# A Nanobody at the Surface of a Bacterial DNA Methyltransferase

Our target was a bacterial DNA cytosine methyltransferase, possibly just one domain of it: MKAVELYAGAGGMSLGLRRAGFDVIRAYDHMQCAVDIYNRNIGYHAVLADLGDIASIAPEISKLRPDLIVGGPPCQDFSSAGARVEGERANHTKIFAVYVCAAAPEWFLMENVRRAQNSAAWAEARQMLVNAGYGLTQL

Our binder began as this nanobody: EVQLVESGGGLVQPGGSLRLSCVGSGRTDDIYVWGWYRQAPGQEPEFLARIAWNGRIYYADSVKGRFTISRDLAKSTVYLQMDYLKPEDTAVYYCNALLVRTGSYAWGQGTQVTVSS

Predicted structure:
Amino acid sequence: MKAVELYAGAGGMSLGLRRAGFDVIRAYDHMQCAVDIYNRNIGYHAVLADLGDIASIAPEISKLRPDLIVGGPPCQDFSSAGARVEGERANHTKIFAVYVCAAAPEWFLMENVRRAQNSAAWAEARQMLVNAGYGLTQL
Amino acid sequence: EVQLVESGGGLVQPGGSLRLSCVGSGRTDDIYVWGWYRQAPGQEPEFLARIAWNGRIYYADSVKGRFTISRDLAKSTVYLQMDYLKPEDTAVYYCNALLVRTGSYAWGQGTQVTVSS
């Protein structure tokens, strides 16, 4: 069973997936230090990428035909700062859902904090996944 | 901007067949996933089938074996071949498309399918 990990960090989730019998064939993270640690410790399949560049990366993931996509996209934090300029960070929860829908894996697993589960970003991502025919189970 | 138009609906007898078409126009290179849904009066929309850019196809259990999704990328068109139609297949049928740049769906306006003797 082939897995692709988004927002992989240093590889903690990939180790757990491997112990569960998944073949993690690609991992993505935007931080070079995380990719370097991953490739040193887990395997040579981590790739430096800004996952916000959906047009470039979605075809690559789709061609891999993963059975599982996993990831813990960073949540959007509207409560932490005072006034914010209009340049809010990209909604990576929605972006994760776009990759899932585009590559059409049989399963997905999204790790997030409990507070993010009630956010507008999660609501958009949830609707996108439901519209693609996924059943959702929250744990 | 993407617009979708369904066609091919109509009245058919039980056991009959219909082929629905959904033609996309505008920025159709942005379409990564095509889907078919239906909605009968007073019911929630029901997912039927989808085809992703990589050719992966999923069917709802209710229609697996009877319905076939296919596409013609050159014509920006997706099809739903519906065989062995039953009265419970009566509904308005919608196509949609996932637009990858925005992460949003475009929806067609629907085409009526009526299965009755």
């Amino acid at each position: 069973m082939k897995a692709v990990e988004l927002y992989a960090g240093a590889g903690g989730m990939s180790l757990g997936l491997r112990r569960a019998g998944f073949d993690v064939i690609r991992a993505y993270d935007h931080m070079q230090c995380a990719v370097d640690i991953y490739n040193r410790n887990i395997g040579y399949h981590a790739v430096l990428a800004d996952l916000g560049d959906i047009a470039s990366i979605a075809p690559e993931i789709s061609k891999l035909r993963p059975d599982l996509i996993v990831g813990g996209p960073p949540c959007q934090d509207f409560s932490s700062a005072g006034a914010r300029v209009e340049g809010e960070r990209a909604n990576h929860t929605k972006i994760f859902a776009v990759y899932v829908c585009a590559a059409a894996p049989e399963w997905f697993l999204m790790e997030n904090v409990r507070r993010a589960q009630n956010s507008a970003a999660w609501a958009e991502a949830r609707q996108m996944l439901v519209n693609a025919g996924y059943g959702l189970t929250q744990l | 901007e993407v617009q979708l138009v369904e066609s091919g609906g109509g009245l058919v007898q039980p056991g009959g067949s219909l082929r629905l078409s959904c033609v996309g126009s505008g920025r159709t290179d942005d379409i990564y996933v095509w889907g078919w849904y239906r909605q009968a009066p007073g019911q929630e929309p029901e997912f039927l089938a989808r085809i992703a850019w990589n050719g992966r196809i999923y069917y709802a259990d209710s229609v697996k074996g009877r319905f076939t999704i296919s596409r013609d990328l050159a014509k920006s068109t997706v099809y739903l071949q519906m065989d062995y139609l039953k009265p419970e297949d009566t509904a308005v049928y919608y196509c949609n498309a996932l637009l990858v740049r925005t992460g949003s769906y475009a929806w067609g306006q629907g085409t009526q399918v009526t299965v009755s003797s």

The site combined target helices, carrying I54 to S62, K94 to A103 and M128 to A132, with adjoining loops. The binder's CDR1 and CDR3 lay against the helices, CDR2 reached the loops around target R65, A104 and Y134, and framework residues Y37 and F47 covered target N131 to G133. I'll number both chains sequentially, without an antibody scheme.

Nothing here was measured at the bench: every structure and every effect on binding was a computational prediction. Each mutant was built from, and compared with, the best design so far, which I'll call the parent sequence.

## CDR1 and CDR3 along the helices

We begin with Y32S in CDR1, where the tyrosine rested on target A58, P59 and A102. Upon this substitution, the complex was predicted to form about as readily, and the parent sequence stayed. Serine kept only target A102, which binder V33 now also touched, while binder W53 and T102 lost contacts. Those losses left the even outcome unexplained.

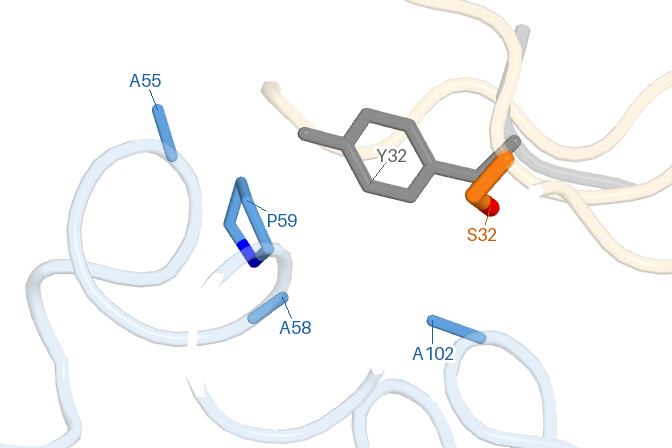
Y32S beside target A58, P59 and A102, with the old side chain gray, the new one orange and target residues blue. In every panel, a dashed line is a polar contact in that particular model; some don't hold up in repeat predictions, and the text doesn't count them.

Next came Y105W in CDR3. The tyrosine lay against target M128 and N131 and hydrogen-bonded to the M128 backbone. The substitution made the nanobody a better predicted binder and was carried forward. Tryptophan gave up that hydrogen bond but extended its packing to target A132, so the broader ring probably repaid the loss.

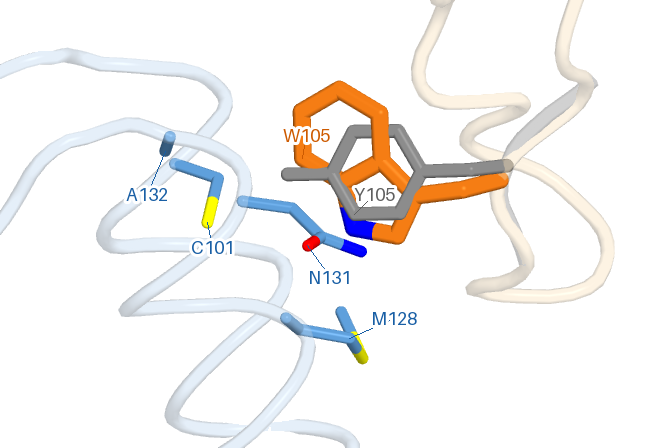
Y105W beside target C101, M128, N131 and A132.

## The CDR2 arginines and their neighbors

V33M and R56Y came together. Binder V33 only grazed target C101 and A102. Binder R56 formed a salt bridge with target D67, hydrogen-bonded to the backbone of target R65, P66 and A104, and lay against R65 despite their like charges. The computed consequence was greatly weakened binding, and the pair was dropped. The mutant could not be placed reliably on the target, and neither substitution could be blamed alone.

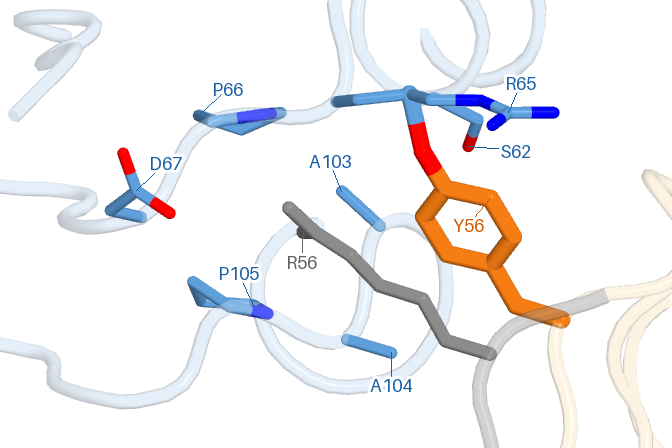
R56Y near target R65, P66, D67 and A104.

R50W replaced an arginine that packed against target A132 and Y134, hydrogen-bonding to Y134 and to the A132 backbone. Under R50W, predicted binding was far worse, with no trustworthy model of the complex, so arginine stayed. A rigid, bulky indole probably could not reproduce its reach and hydrogen bonding.

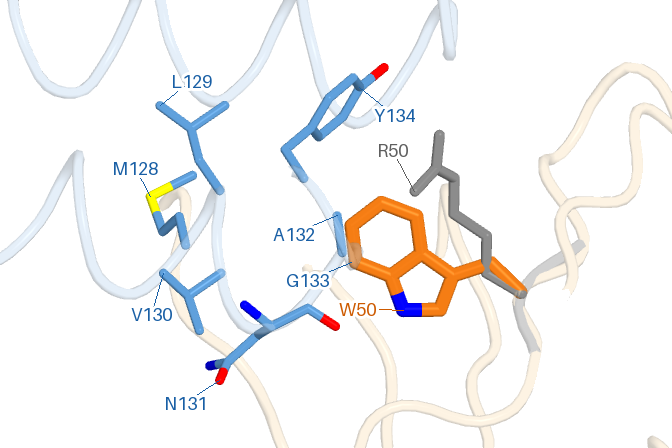
R50W, laid onto the parent sequence's pose, near target A132, G133 and Y134.

The next mutant combined Y32F, V33Y, R56K and N96V. In the parent sequence, Y32 touched target P59 and A102, R56 held the target's R65 to D67 stretch, V33 skimmed target C101 and A102, and N96 skimmed target N131. If these substitutions were made, the prediction said, binding would be severely compromised. No dependable arrangement emerged to show why, and all were discarded.

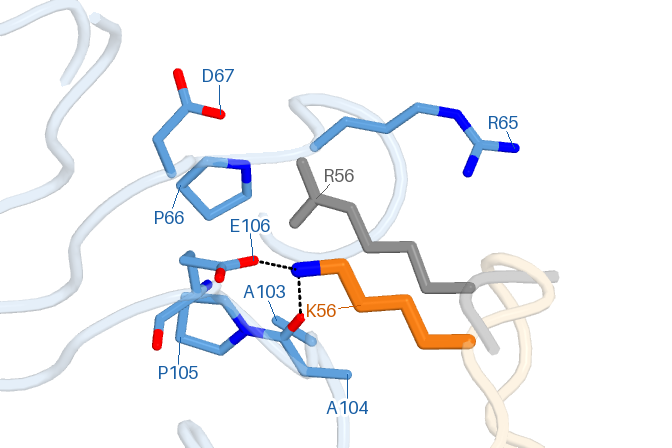
R56K near target R65, P66, D67 and A104.

R50K with R56F changed both arginines, the first engaging target A132 and Y134, the second target R65 to D67 and A104. Upon this double substitution, the complex was expected to form far less readily, and the parent sequence stood. The binding geometry was uncertain. Lysine retained the charge at 50 without arginine's branched hydrogen-bonding tip, which may have mattered, though its effect could not be separated from R56F.

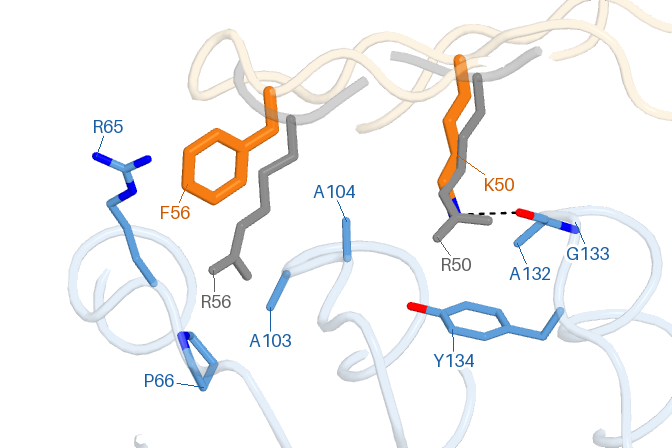
R56F and R50K near target R65, A104, A132 and Y134.

Then R56S was tried alone, replacing the side chain that bridged to target D67 and bonded to the nearby backbone. This made the nanobody bind worse in the model, and the mutant was set aside. Serine scarcely reached target R65 and A104, so the arginine's interactions were apparently lost with nothing to replace them.

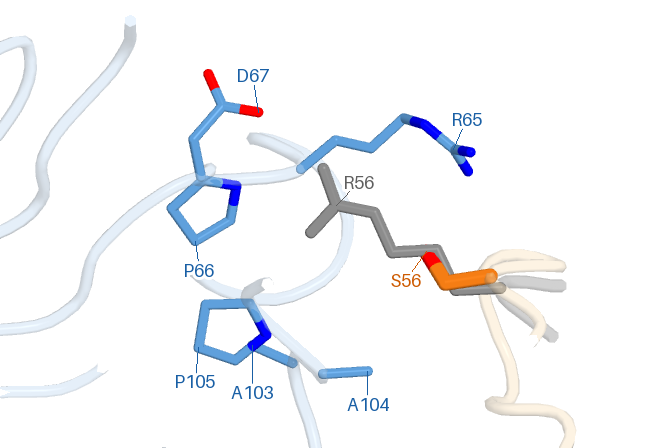
R56S beside target R65, P66, D67 and A104.

## CDR3 and the nonpolar helical surface

V100L lengthened a CDR3 side chain that sat on target I54. The predicted consequence was strengthened binding, and leucine entered the parent sequence. It spanned target I54 and A58, while binder L98 gained contact with target A102 and binder W105 hydrogen-bonded to the target's M128 backbone. The extra reach probably seated the loop more snugly.

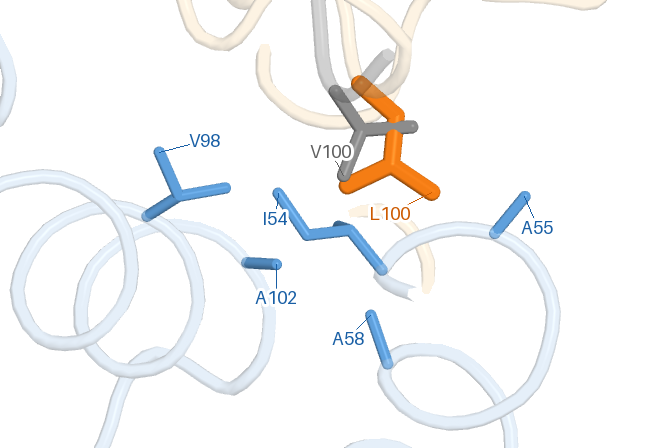
V100L beside target I54, A58, V98 and A102.

Y32F and L98F followed as a pair. The tyrosine rested on target P59 and A102, the leucine on target C101 and A102. Under these substitutions, modelled binding was better, and both were kept. Binder F32 retained the same partners, whereas F98 added target V98 and M128. Elsewhere, binder Y37, R50 and N54 gained hydrogen bonds, and R56 stopped packing against target A104. Fuller coverage of the nonpolar surface was a plausible explanation, although this mutant alone could not divide the credit.

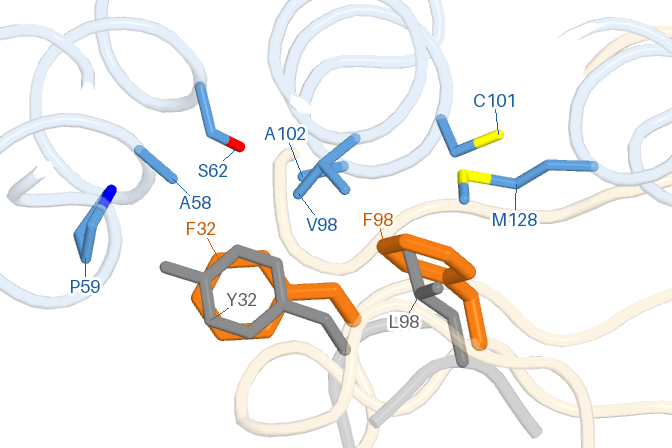
L98F and Y32F among target P59, V98, C101, A102 and M128.

W105Y restored the starting residue where tryptophan now covered target C101, M128, N131 and A132 and bonded to the M128 backbone. If this reversal were made, binding was predicted to be badly compromised, so tryptophan remained. Tyrosine hydrogen-bonded to the backbone of target M128 and A132 but packed only against M128 and N131, and binder Y37 lost its bond to target V130. Again, ring area seemed to count for more here than hydrogen bonding.

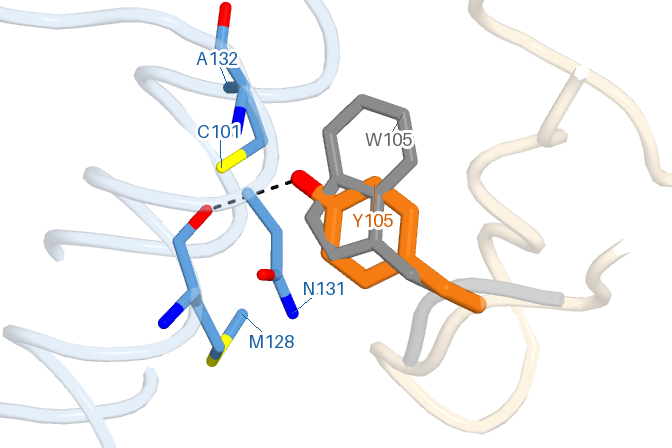
W105Y beside target C101, M128, N131 and A132.

## Around target R65 and K94

G55E put an acid in CDR2, where glycine had only brushed target R65. Upon this substitution, the modelled complex formed about as readily, leaving the parent sequence unchanged. Glutamate also made only glancing contact with that arginine, suggesting that a nearby opposite charge was not enough to establish a salt bridge.

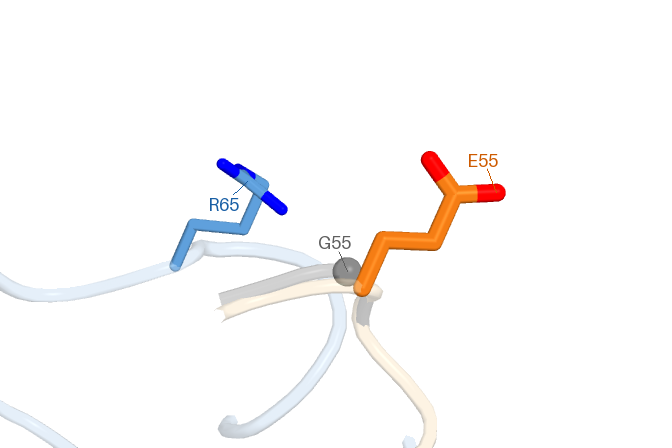
G55E beside target R65.

Now consider W53L, G55E, R56S and G103E together. Binder W53 lay on target P59, S62 and K63, G55 brushed target R65, R56 engaged target R65 and D67, and G103 hardly met target K94, V98 and M128. The combination made the nanobody a better predicted binder and became the parent sequence.

Binder L53 had no consistent contact and S56 only faint ones. But E55 now formed a salt bridge with target R65, and E103 formed one with target K94 while resting on target V98. At target S62, binder F32 gained packing and N54 lost a hydrogen bond. Perhaps removing the binder's R56 freed the target's R65 to pair with glutamate, which would explain why neither G55E nor R56S had helped alone. Still, the gain belonged to the whole set.

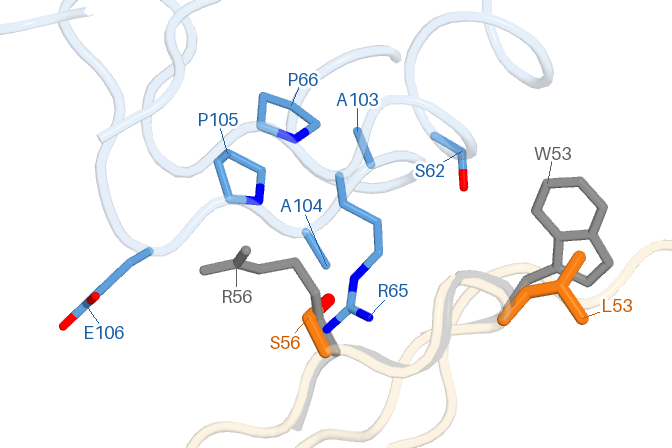
R56S and W53L near target S62, R65, P66 and A104.

L100A and E103D shortened two CDR3 side chains: the leucine on target I54, A58 and P59, and the glutamate paired with target K94. The expected consequence was weakened binding, and neither was retained. Alanine made only marginal contacts, while aspartate touched target K94 and V98 but moved its salt bridge to target R89. Lost nonpolar packing, the altered pairing, or both could have been responsible.

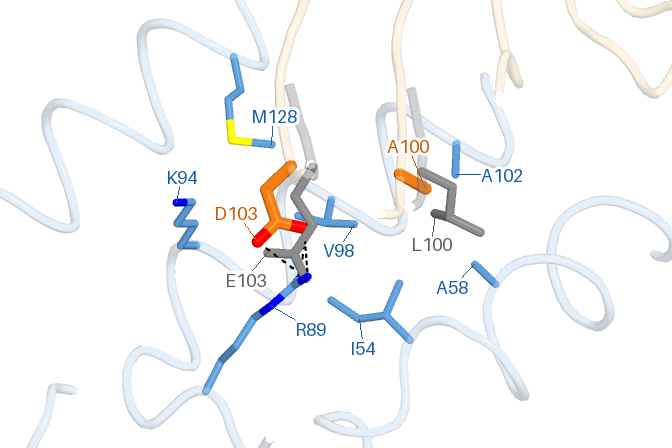
E103D and L100A near target I54, A58, R89, K94 and V98.

## CDR2 against the target loops

S56F placed a ring where serine had just skimmed target R65, A103 and A104. Under S56F, computed binding was essentially unaffected, and serine stayed. Phenylalanine did settle against target R65 and P66, but packing there evidently added little.

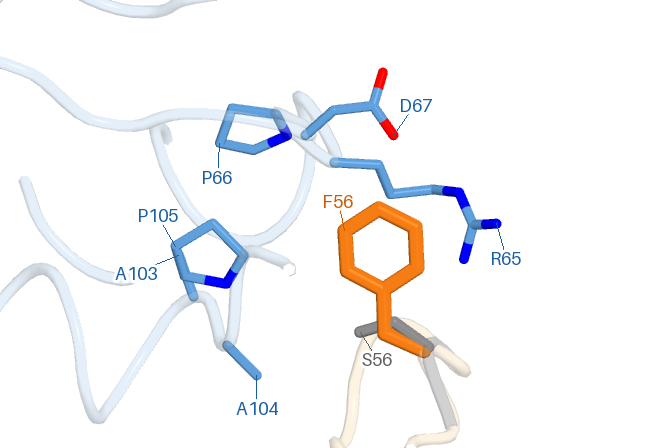
S56F beside target R65, P66, A103 and A104.

Another mutant carried R50H, S56Y, Y58A and F98L. Binder R50 hydrogen-bonded to target P105, A132 and Y134, and S56 touched little. Binder Y58 lay on target P105 and E106, bonding to the latter's backbone, and F98 covered target V98, C101, A102 and M128. If these substitutions were made, binding was expected to suffer greatly, so the parent sequence held. No reliable placement was found. The result resembled those of the other R50 mutants, but several contacting side chains had changed at once.

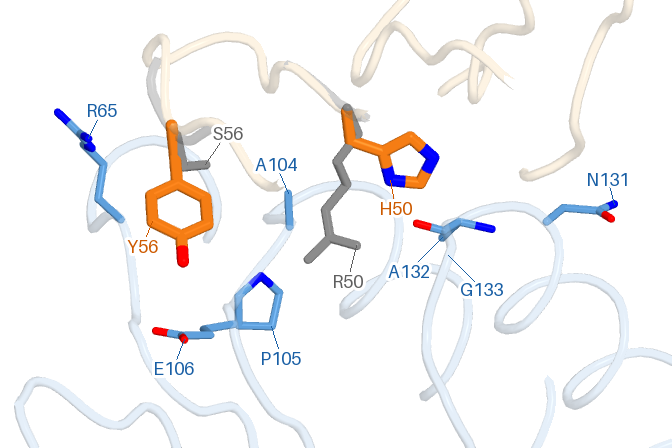
R50H and S56Y, laid onto the parent sequence's pose, near target R65, A104, P105 and A132.

S56D and Y58I changed the serine near target R65 and the tyrosine on target P105 and E106. Upon these substitutions, the complex was predicted to form about as readily, and they were not adopted. Aspartate made a salt bridge with target R65, while isoleucine kept only the packing against target E106. A gain and a loss may have cancelled, or both may have been small.

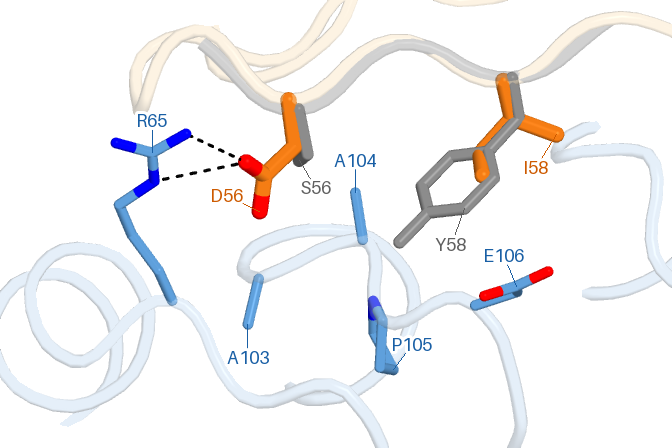
Y58I and S56D near target R65, P105 and E106.

## CDR3 around target V98

E103Y replaced the glutamate that paired with target K94 and leaned on target V98. In the model, this made the nanobody bind much the same, and glutamate was retained. Tyrosine lay against target I54, K94 and V98, so broader packing plausibly made up for the missing salt bridge.

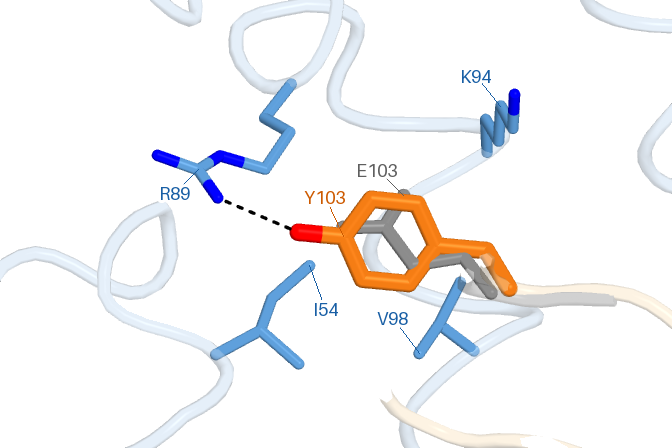
E103Y beside target I54, R89, K94 and V98.

F98L, by itself, changed the ring covering target V98, C101, A102 and M128. The predicted consequence was weakened binding, and phenylalanine stayed. Leucine reached only target C101 and A102, and among other shifts, binder E103 traded its salt bridge to target K94 for a backbone hydrogen bond. This isolated a benefit of F98, probably from spanning neighboring helices.

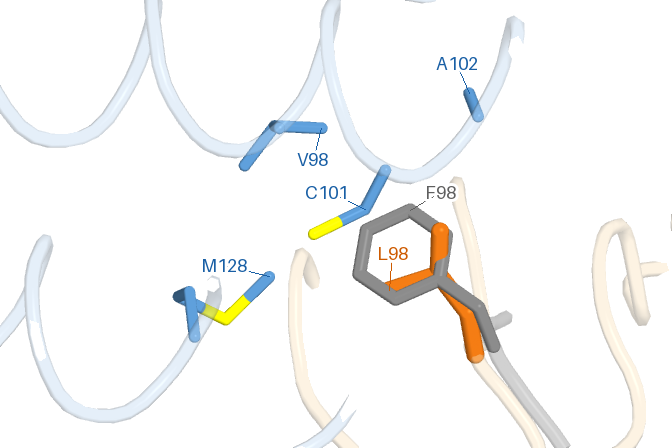
F98L beside target V98, C101, A102 and M128.

## The interface as a whole

The best design overall carried Y32F, W53L, G55E, R56S, L98F, V100L, G103E and Y105W. It was predicted to bind far better than the starting nanobody, with a confidently modelled interface.

Here was its sequence: EVQLVESGGGLVQPGGSLRLSCVGSGRTDDIFVWGWYRQAPGQEPEFLARIALNESIYYADSVKGRFTISRDLAKSTVYLQMDYLKPEDTAVYYCNAFLLRTESWAWGQGTQVTVSS

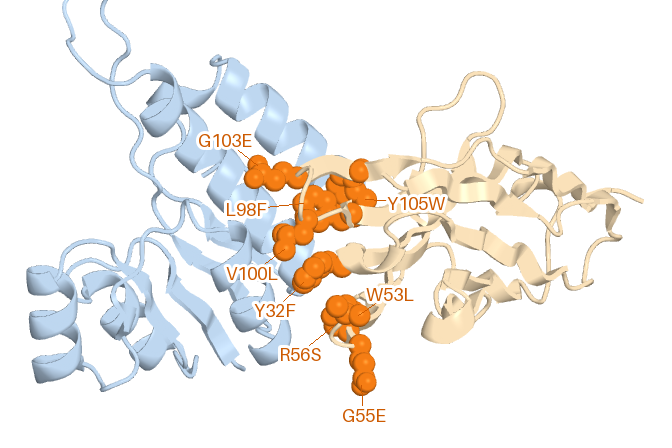
The final complex, with the target pale blue, the binder pale orange and side chains that differ from the start as orange spheres.

So what did this target want? The predictions favored large nonpolar CDR3 side chains on its helices: phenylalanine at binder position 98 across target V98 and M128, leucine at 100 against target I54 and A58, and tryptophan at 105 over target M128, N131 and A132. Binder F32 and the framework's Y37 and F47 extended that surface, although position 32 had tolerated serine and the framework pair was never varied.

In CDR2, the predictions favored keeping R50 for its hydrogen bonds to target Y134 and the target backbone, alongside the untested N54. Glutamates at binder positions 55 and 103 suited target R65 and K94 as part of a combined change that also removed R56. Afterward, position 56 accepted phenylalanine and position 103 accepted tyrosine.

They argued against replacing binder R50, shrinking F98 or W105, shortening L100 and E103 together, and trimming R56 without accompanying changes. Larger residues at binder position 33 appeared only in mutants with much poorer predicted binding, so they deserved caution, though they were never tested alone.